User: The target is chloroplastic allene oxide cyclase 1 from Arabidopsis thaliana: PSKVQELSVYEINDLDRHSPKILKNAFSFRFGLGDLVPFTNKLYTGDLKKRVGITAGLCVVIEHVPEKNGDRFEATYSFYFGDYGHLSVQGPYLTYEDSFLAITGGAGIFEGAYGQVKLQQLVYPTKLFYTFYLKGLANDLPLELIGTPVPPSKDVEPAPEAKALKPSGVVSNFTN

The starting nanobody is: QVQLVESGGGMVQPGGSLRLSCAASGFIIYFDAMSWVRRAPGKGPEWVSDIDQDGSEIYYADSVKGRFTISRDNAKNTLYLQMNSLKPEDTALYYCVKHDLFRMGGKESWGQGTQVTVSS

This is the structural model for those sequences.
Amino acid sequence: PSKVQELSVYEINDLDRHSPKILKNAFSFRFGLGDLVPFTNKLYTGDLKKRVGITAGLCVVIEHVPEKNGDRFEATYSFYFGDYGHLSVQGPYLTYEDSFLAITGGAGIFEGAYGQVKLQQLVYPTKLFYTFYLKGLANDLPLELIGTPVPPSKDVEPAPEAKALKPSGVVSNFTN
Amino acid sequence: QVQLVESGGGMVQPGGSLRLSCAASGFIIYFDAMSWVRRAPGKGPEWVSDIDQDGSEIYYADSVKGRFTISRDNAKNTLYLQMNSLKPEDTALYYCVKHDLFRMGGKESWGQGTQVTVSS
């Protein structure tokens, strides 16, 4: 039987990684269907005590949804956890409600992973909270990754040690 | 509050130069395309130039190509327009305009404008 393990993380864009970038169709300034949005942001544990790495990936602009005052993207990206490995996801990013994406796989301790991830937008487009519902893992998740999540809100911030990248605020060989 | 404040206008003789600035507050311009638009006395608005998020795509109206240069400094949250070889027909109120790049159908926001007057 498939055991479900929960893993929560925060993705934060401090605007110091030249991200995100919009790659528009030739000859158009308008944000529209098919525009590509590569990105990379900082990734922290759900309890905000440690920097684990980065996200990296791509959003594709799909549809403006004026009745919901928002937009739909198709996203494919990975969450990098330093020496632990990475998780990859694909599915919708909706700016107007919570999104559920498929876990497409993982590497390292995440090899064999499947399931889904819930994306909650706290501050568009710079602060996001994720809850992974992981199946297929060979072992229990490391305790340092699964500390009690700080309840998501617009005002949460990583611990000072994590922001400063002090040894106590990072995982081993975190991806920077 | 989204706010765009233009400055750097003034009176200048034909052939002269001015550099306009647009200071943005209440939002981060990195997420926006920016434009300069001008309005001459008795005329409707005339598009002058567009610049995308990082300056990789820049466009000018034919009437200003080769004389005006748009630029942005995202770290200072500021848009610029360098105007060289100014002509009397460049006399206008110049507006800074933001276009939200991360929303399809996003709204434009306009500054109050800075007056440029080119006369002998």
């Amino acid at each position: 039987p498939s055991k479900v393990q929960e893993l929560s993380v925060y993705e934060i864009n401090d605007l110091d990684r030249h991200s995100p970038k919009i790659l528009k169709n030739a000859f158009s300034f308008r944000f529209g269907l098919g525009d590509l949005v590569p990105f990379t942001n900082k990734l922290y544990t759900g309890d905000l005590k440690k920097r684990v790495g980065i996200t990296a990936g791509l959003c594709v602009v799909i549809e403006h949804v004026p009745e919901k005052n928002g937009d739909r993207f198709e996203a494919t990206y990975s969450f990098y956890f330093g020496d632990y490995g990475h998780l990859s996801v694909q599915g919708p990013y909706l700016t107007y409600e919570d999104s559920f994406l498929a876990i497409t796989g993982g590497a390292g301790i995440f090899e064999g992973a499947y399931g889904q991830v819930k994306l909650q937008q706290l501050v568009y487009p710079t602060k996001l909270f994720y809850t992974f519902y992981l199946k297929g893992l060979a072992n229990d998740l490391p305790l340092e990754l699964i500390g009690t999540p700080v309840p998501p809100s617009k005002d949460v911030e990583p611990a000072p040690e994590a922001k400063a990248l002090k040894p106590s605020g990072v995982v081993s060989n975190f991806t920077n | 509050q989204v706010q765009l404040v233009e400055s750097g206008g003034g009176m200048v003789q034909p052939g002269g130069s001015l550099r306009l600035s647009c200071a943005a507050s209440g939002f981060i311009i990195y997420f926006d395309a920016m434009s300069w638009v001008r309005r001459a006395p008795g005329k409707g608005p005339e598009w002058v130039s567009d610049i995308d998020q990082d300056g990789s795509e820049i466009y000018y109206a034919d009437s200003v190509k080769g004389r005006f240069t748009i630029s942005r400094d995202n770290a200072k949250n500021t848009l610029y327009l360098q105007m060289n070889s100014l002509k009397p027909e460049d006399t206008a109120l110049y507006y800074c305009v933001k276009h939200d790049l991360f929303r399809m159908g996003g709204k434009e926001s306009w500054g109050q404008g800075t007056q440029v007057t080119v006369s002998s």

Advisor: All structures and binding effects here come from computation rather than measurement.

User: Numbering each chain sequentially, evaluate Q53M+S56Q+R103N: better binder, worse binder, or equivalent?

Advisor: Predicted to be about equivalent, so the starting design remains the current lead. In CDR2, M53 trades hydrogen bonds to the backbone of target P20 and I22 for packing against I22, and Q56 loses serine's bond to target K21. In CDR3, N103 loses arginine's bond to the target's N69 backbone. New packing, including binder E57 against target F27, may compensate.

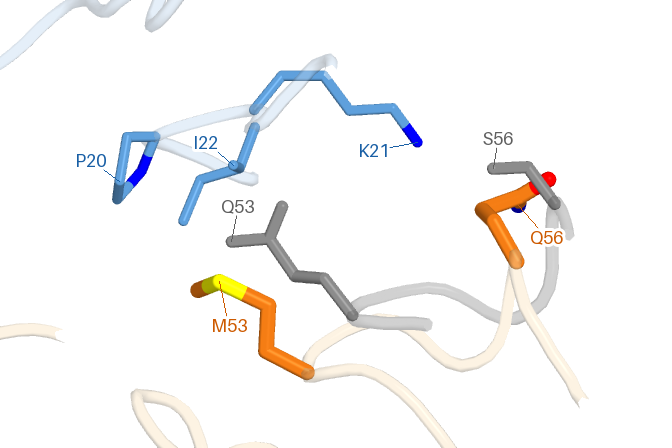
Q53M+S56Q beside target P20, K21 and I22, with old side chains gray, new ones orange and target residues blue. Dashes in these pictures mark polar contacts in a single prediction; the text follows the consensus of the predictions, so the two can differ.

User: Is D50I+L101W+F102V likely to hurt the interaction?

Advisor: Yes, it is predicted to hurt. In the current lead, D50 rests against target F29, L101 against I22, and F102 against P20, I22 and Y124. Enlarging one CDR3 hydrophobe while shrinking its neighbor may spoil that fit, but the mutant has no reliable pose to show it.

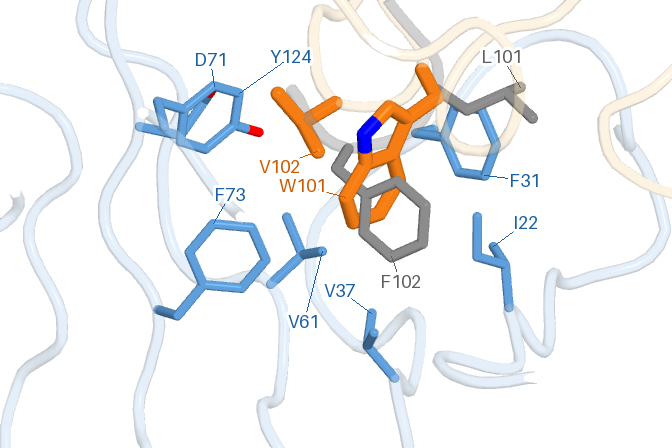
L101W+F102V near target I22, V37, F73 and Y124, with the old binder overlaid on the new pose.

User: Is R103G+M104A expected to be affinity-enhancing or affinity-reducing?

Advisor: Expected to be reducing. It removes the arginine that bonds to the target's N69 backbone and the methionine that lies against target F31, V61, E63, H64 and D71. Lost packing is a plausible cause, though the mutant cannot be placed with confidence.

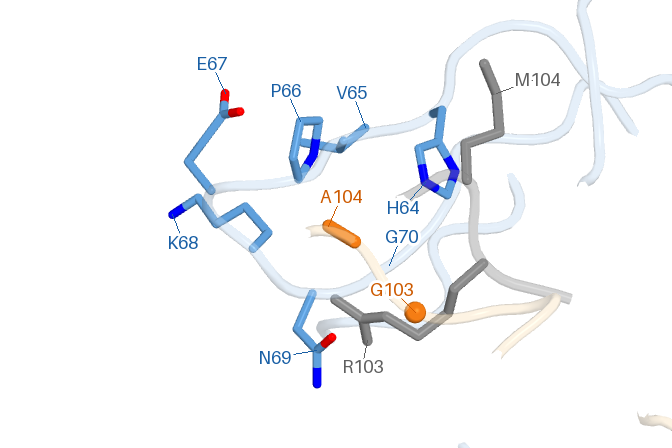
R103G+M104A near target H64, N69 and G70, with the old binder overlaid on the new pose.

User: Explain what D52N+Q53N+M104A does to binding.

Advisor: It slightly enhances predicted binding and becomes the current lead. Binder D52 has no stable contact, whereas N52 bonds to the target's I22 backbone, presumably because an amide can donate a hydrogen bond. N53 keeps the bonds to target P20 and I22 and adds packing on I22. The pose shifts, A104 trades methionine's contacts for a backbone bond to target N69, and binder D54 loses its salt bridge with target K21. No single replacement can take the credit.

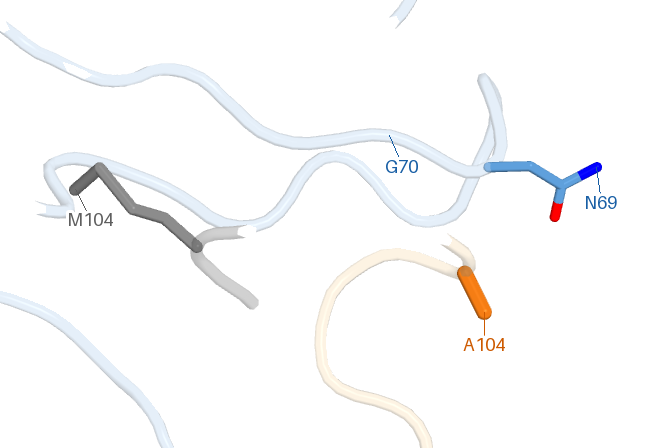
M104A beside target N69 and G70, with the old binder overlaid on the new pose.

User: What's the binding verdict on D32V+E108D?

Advisor: Indifferent: no real predicted change, and the current lead stays. CDR1 position 32 only grazes target I22 either way. The shorter D108 loses the salt bridge to target R30, perhaps offset in the shifted pose by binder S35 bonding to the target's A26 backbone and binder W47 meeting target F27.

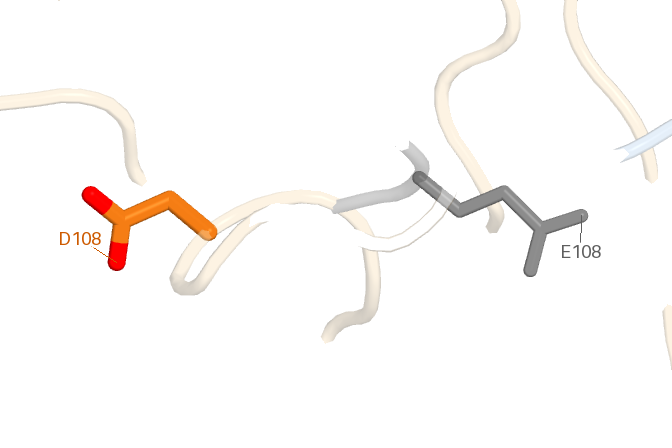
E108D, with the old binder overlaid on the new pose and no target residue close enough to draw.

User: Determine whether binding rises after E57Q+R103G.

Advisor: Yes, predicted binding rises, making this the current lead. Q57 still touches target L23 and adds a hydrogen bond to the K24 backbone, again suggesting that this loop suits amides. G103 exchanges arginine's contacts with target Y124 for a backbone bond to D71, possibly through glycine's flexibility. Either replacement could be responsible.

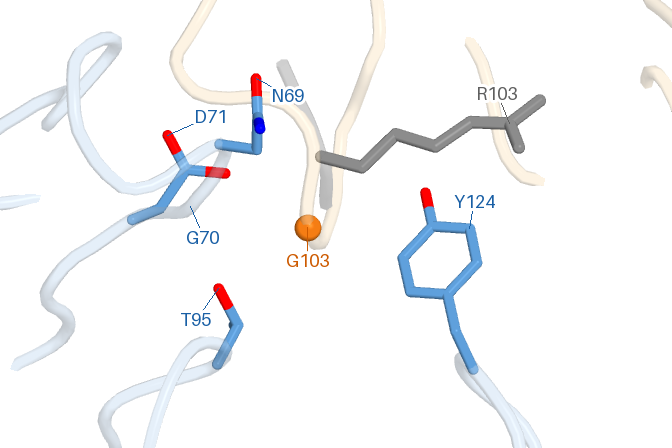
R103G among target N69, D71 and Y124.

User: Evaluate F31M+G103F+A104L: better, worse, or equivalent?

Advisor: Predicted to be a far worse binder. It removes the CDR1 ring lying against target L15, P20, P125 and T126, and adds bulk where the CDR3 backbone bonds to target D71 and N69. Both could hurt, but no dependable pose emerges to separate them.

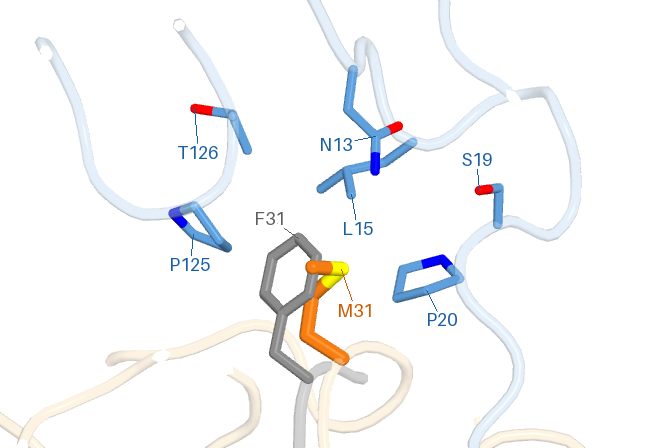
Binder F31M among target L15, P20, P125 and T126.

User: Is D50F likely to hurt the interaction?

Advisor: No, it is predicted to help slightly, and it joins the current lead. This CDR2 position gives up a salt bridge with target K24 and contact with F29 to pack against K24, while binder F102 gains contact with target P20. A ring along lysine's hydrocarbon stretch may suit this spot better than a charge that must shed water.

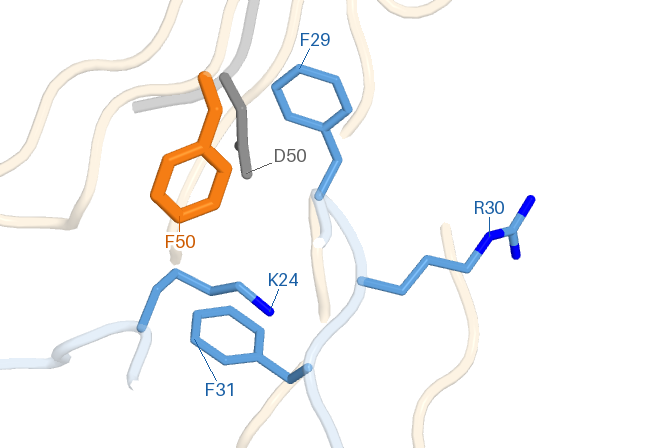
D50F beside target K24, F29, R30 and F31.

User: Is Q57T+G103S+A104P expected to enhance or reduce affinity?

Advisor: Expected to reduce it greatly. The shorter T57 loses contact with target L23 and K24, and S103 loses the backbone bond to target D71. P104 does touch target N69, but serine and proline together may restrict the bend that CDR3 needs.

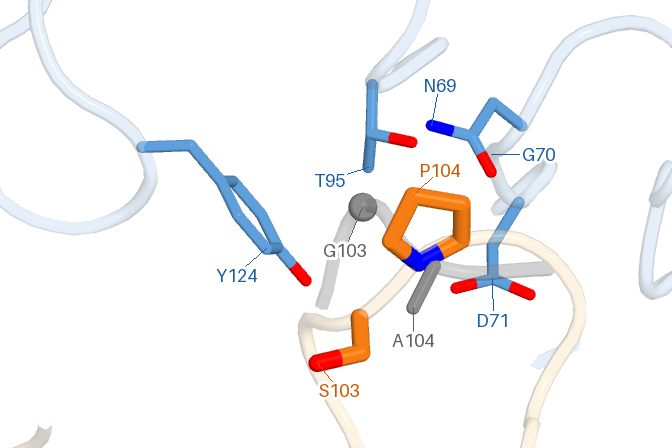
G103S+A104P near target N69, D71 and Y124.

User: Explain what F102W does to binding.

Advisor: It impairs predicted binding. W102 retains most of phenylalanine's contacts, including target V37, F73 and Y124, but loses I22. Binder L101 also loses target I22, and G103 its bond to target D71. The larger ring probably displaces its neighbors in a pocket that phenylalanine already fills.

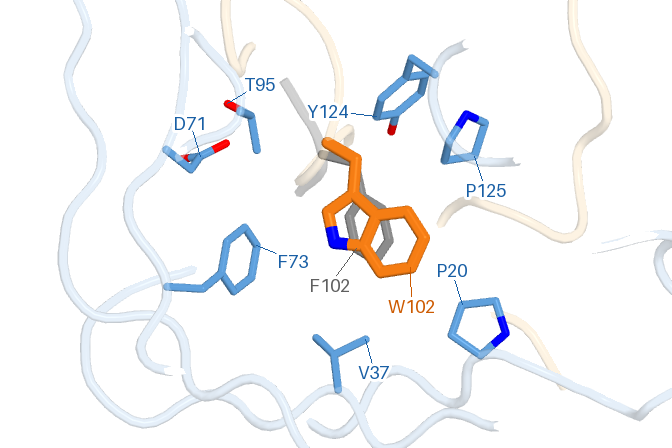
F102W among target P20, V37, F73, Y124 and P125.

User: What's the binding verdict on G105N?

Advisor: Unfavorable: weaker predicted binding. The backbone of binder G105 bonds to target G70 and D71, whereas N105 engages N69 instead, and G103 also loses target D71. Although A104 gains backbone bonds, a side chain at 105 appears to push CDR3 into a poorer alignment with the target strand.

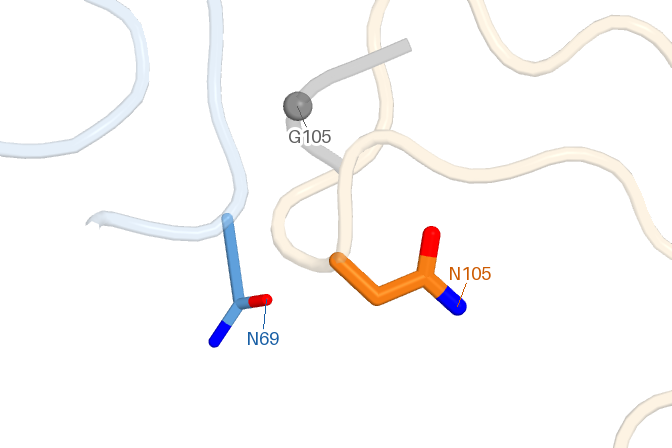
G105N beside target N69, with the old binder overlaid on the new pose.

User: Determine whether binding rises after F50D+Q57E+G103S.

Advisor: No, predicted binding falls sharply. D50 touches target F29 instead of K24, E57 loses the bond to the K24 backbone, and binder D54 loses its salt bridge with target K21. S103 keeps the bond to target D71, so the contacts suggest trouble in CDR2 without clearing serine.

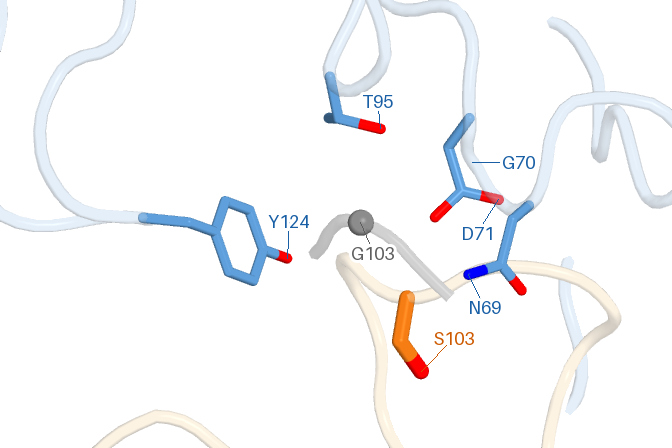
G103S near target N69, D71 and Y124.

User: Evaluate F102W+A104Q: better, worse, or equivalent?

Advisor: A worse binder, as modelled. W102 keeps target Y124 and P125 and reaches Y93, but leaves P20, I22, V37 and F73. Q104 adds packing against target Y124, apparently too little to replace that hydrophobic fit.

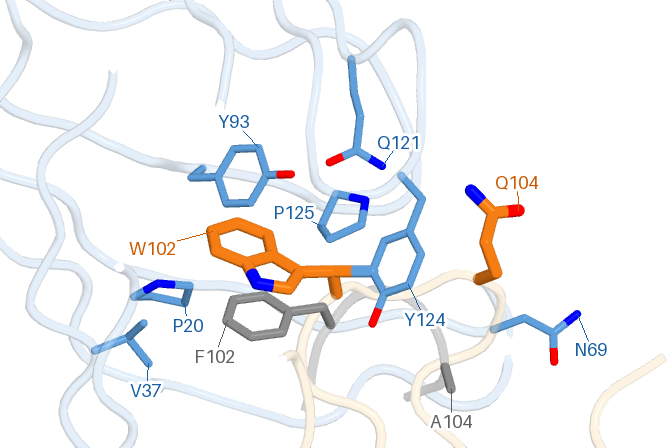
F102W+A104Q near target Y93, Y124 and P125.

User: Is Q57E+G103S likely to hurt the interaction?

Advisor: Yes, it is predicted to hurt badly, even with binder F50 retained. E57 still touches target L23 but loses the K24 backbone bond, plausibly because a carboxylate cannot donate one. The salt bridge from binder D54 to target K21 also goes. The S103 backbone bonds to both target H64 and D71, so its own contacts do not explain the drop.

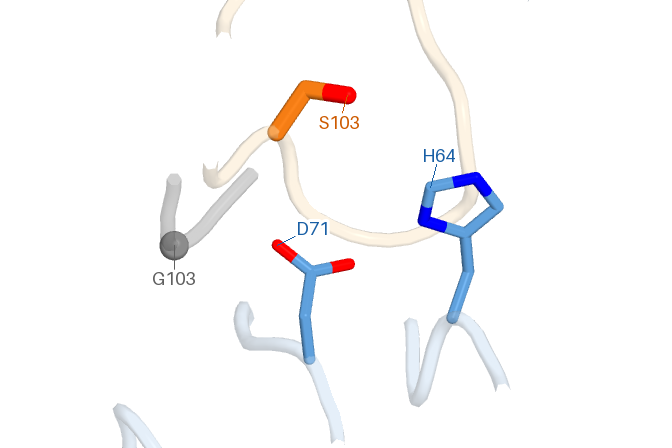
G103S beside target H64 and D71, with the old binder overlaid on the new pose.

User: Is A33F+Q57E+A104P expected to enhance or reduce affinity?

Advisor: Expected to reduce it greatly. In CDR1, A33 rests against target F31, while the bulkier F33 meets I22 and K24, and the pose shifts. P104 touches target N69, but E57 has no lasting contact, and binder I28 and Y30 lose target L15 and H18, respectively. The ring may pry the binder out of position, though its effect is not isolated.

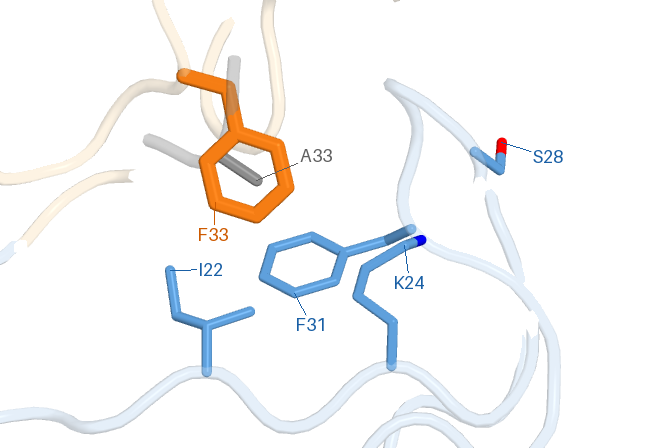
A33F among target I22, K24, S28 and F31.

User: Which design is best overall?

Advisor: The one carrying D50F+D52N+Q53N+E57Q+R103G+M104A. It is predicted to bind far better than the start, with moderate confidence in its interface: QVQLVESGGGMVQPGGSLRLSCAASGFIIYFDAMSWVRRAPGKGPEWVSFINNDGSQIYYADSVKGRFTISRDNAKNTLYLQMNSLKPEDTALYYCVKHDLFGAGGKESWGQGTQVTVSS

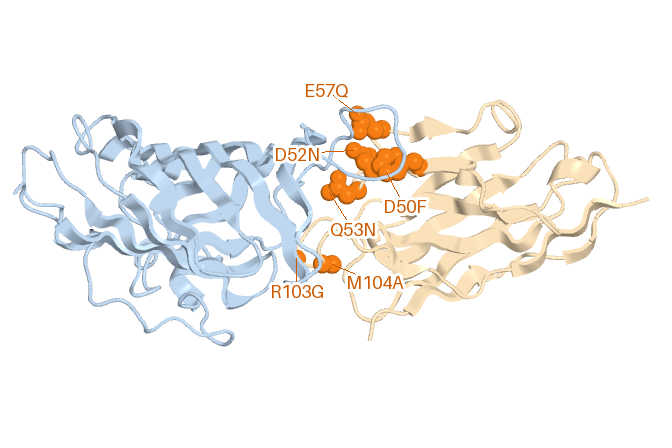
The final complex, with the target pale blue, the binder pale orange and changed side chains as orange spheres.

User: What does this target want from a binder?

Advisor: The predictions favor neutral amides at binder 52, 53 and 57, bonding to the backbone of the target's P20 to K24 loop, with a slight preference for phenylalanine at 50. Binder D54 pairs with target K21, and the Y30 and F31 rings cover target P20. In CDR3, they favor hydrophobic L101 and F102 against target I22, V37 and F73, followed by small residues, with glycines at 103 and 105 bringing the backbone up to target D71.

They argue most directly against tryptophan at 102 and asparagine at 105, each unfavorable alone. Replacing Q57 or G103, or adding bulk at 33 or proline at 104, also looks risky, though that evidence comes only from combined replacements.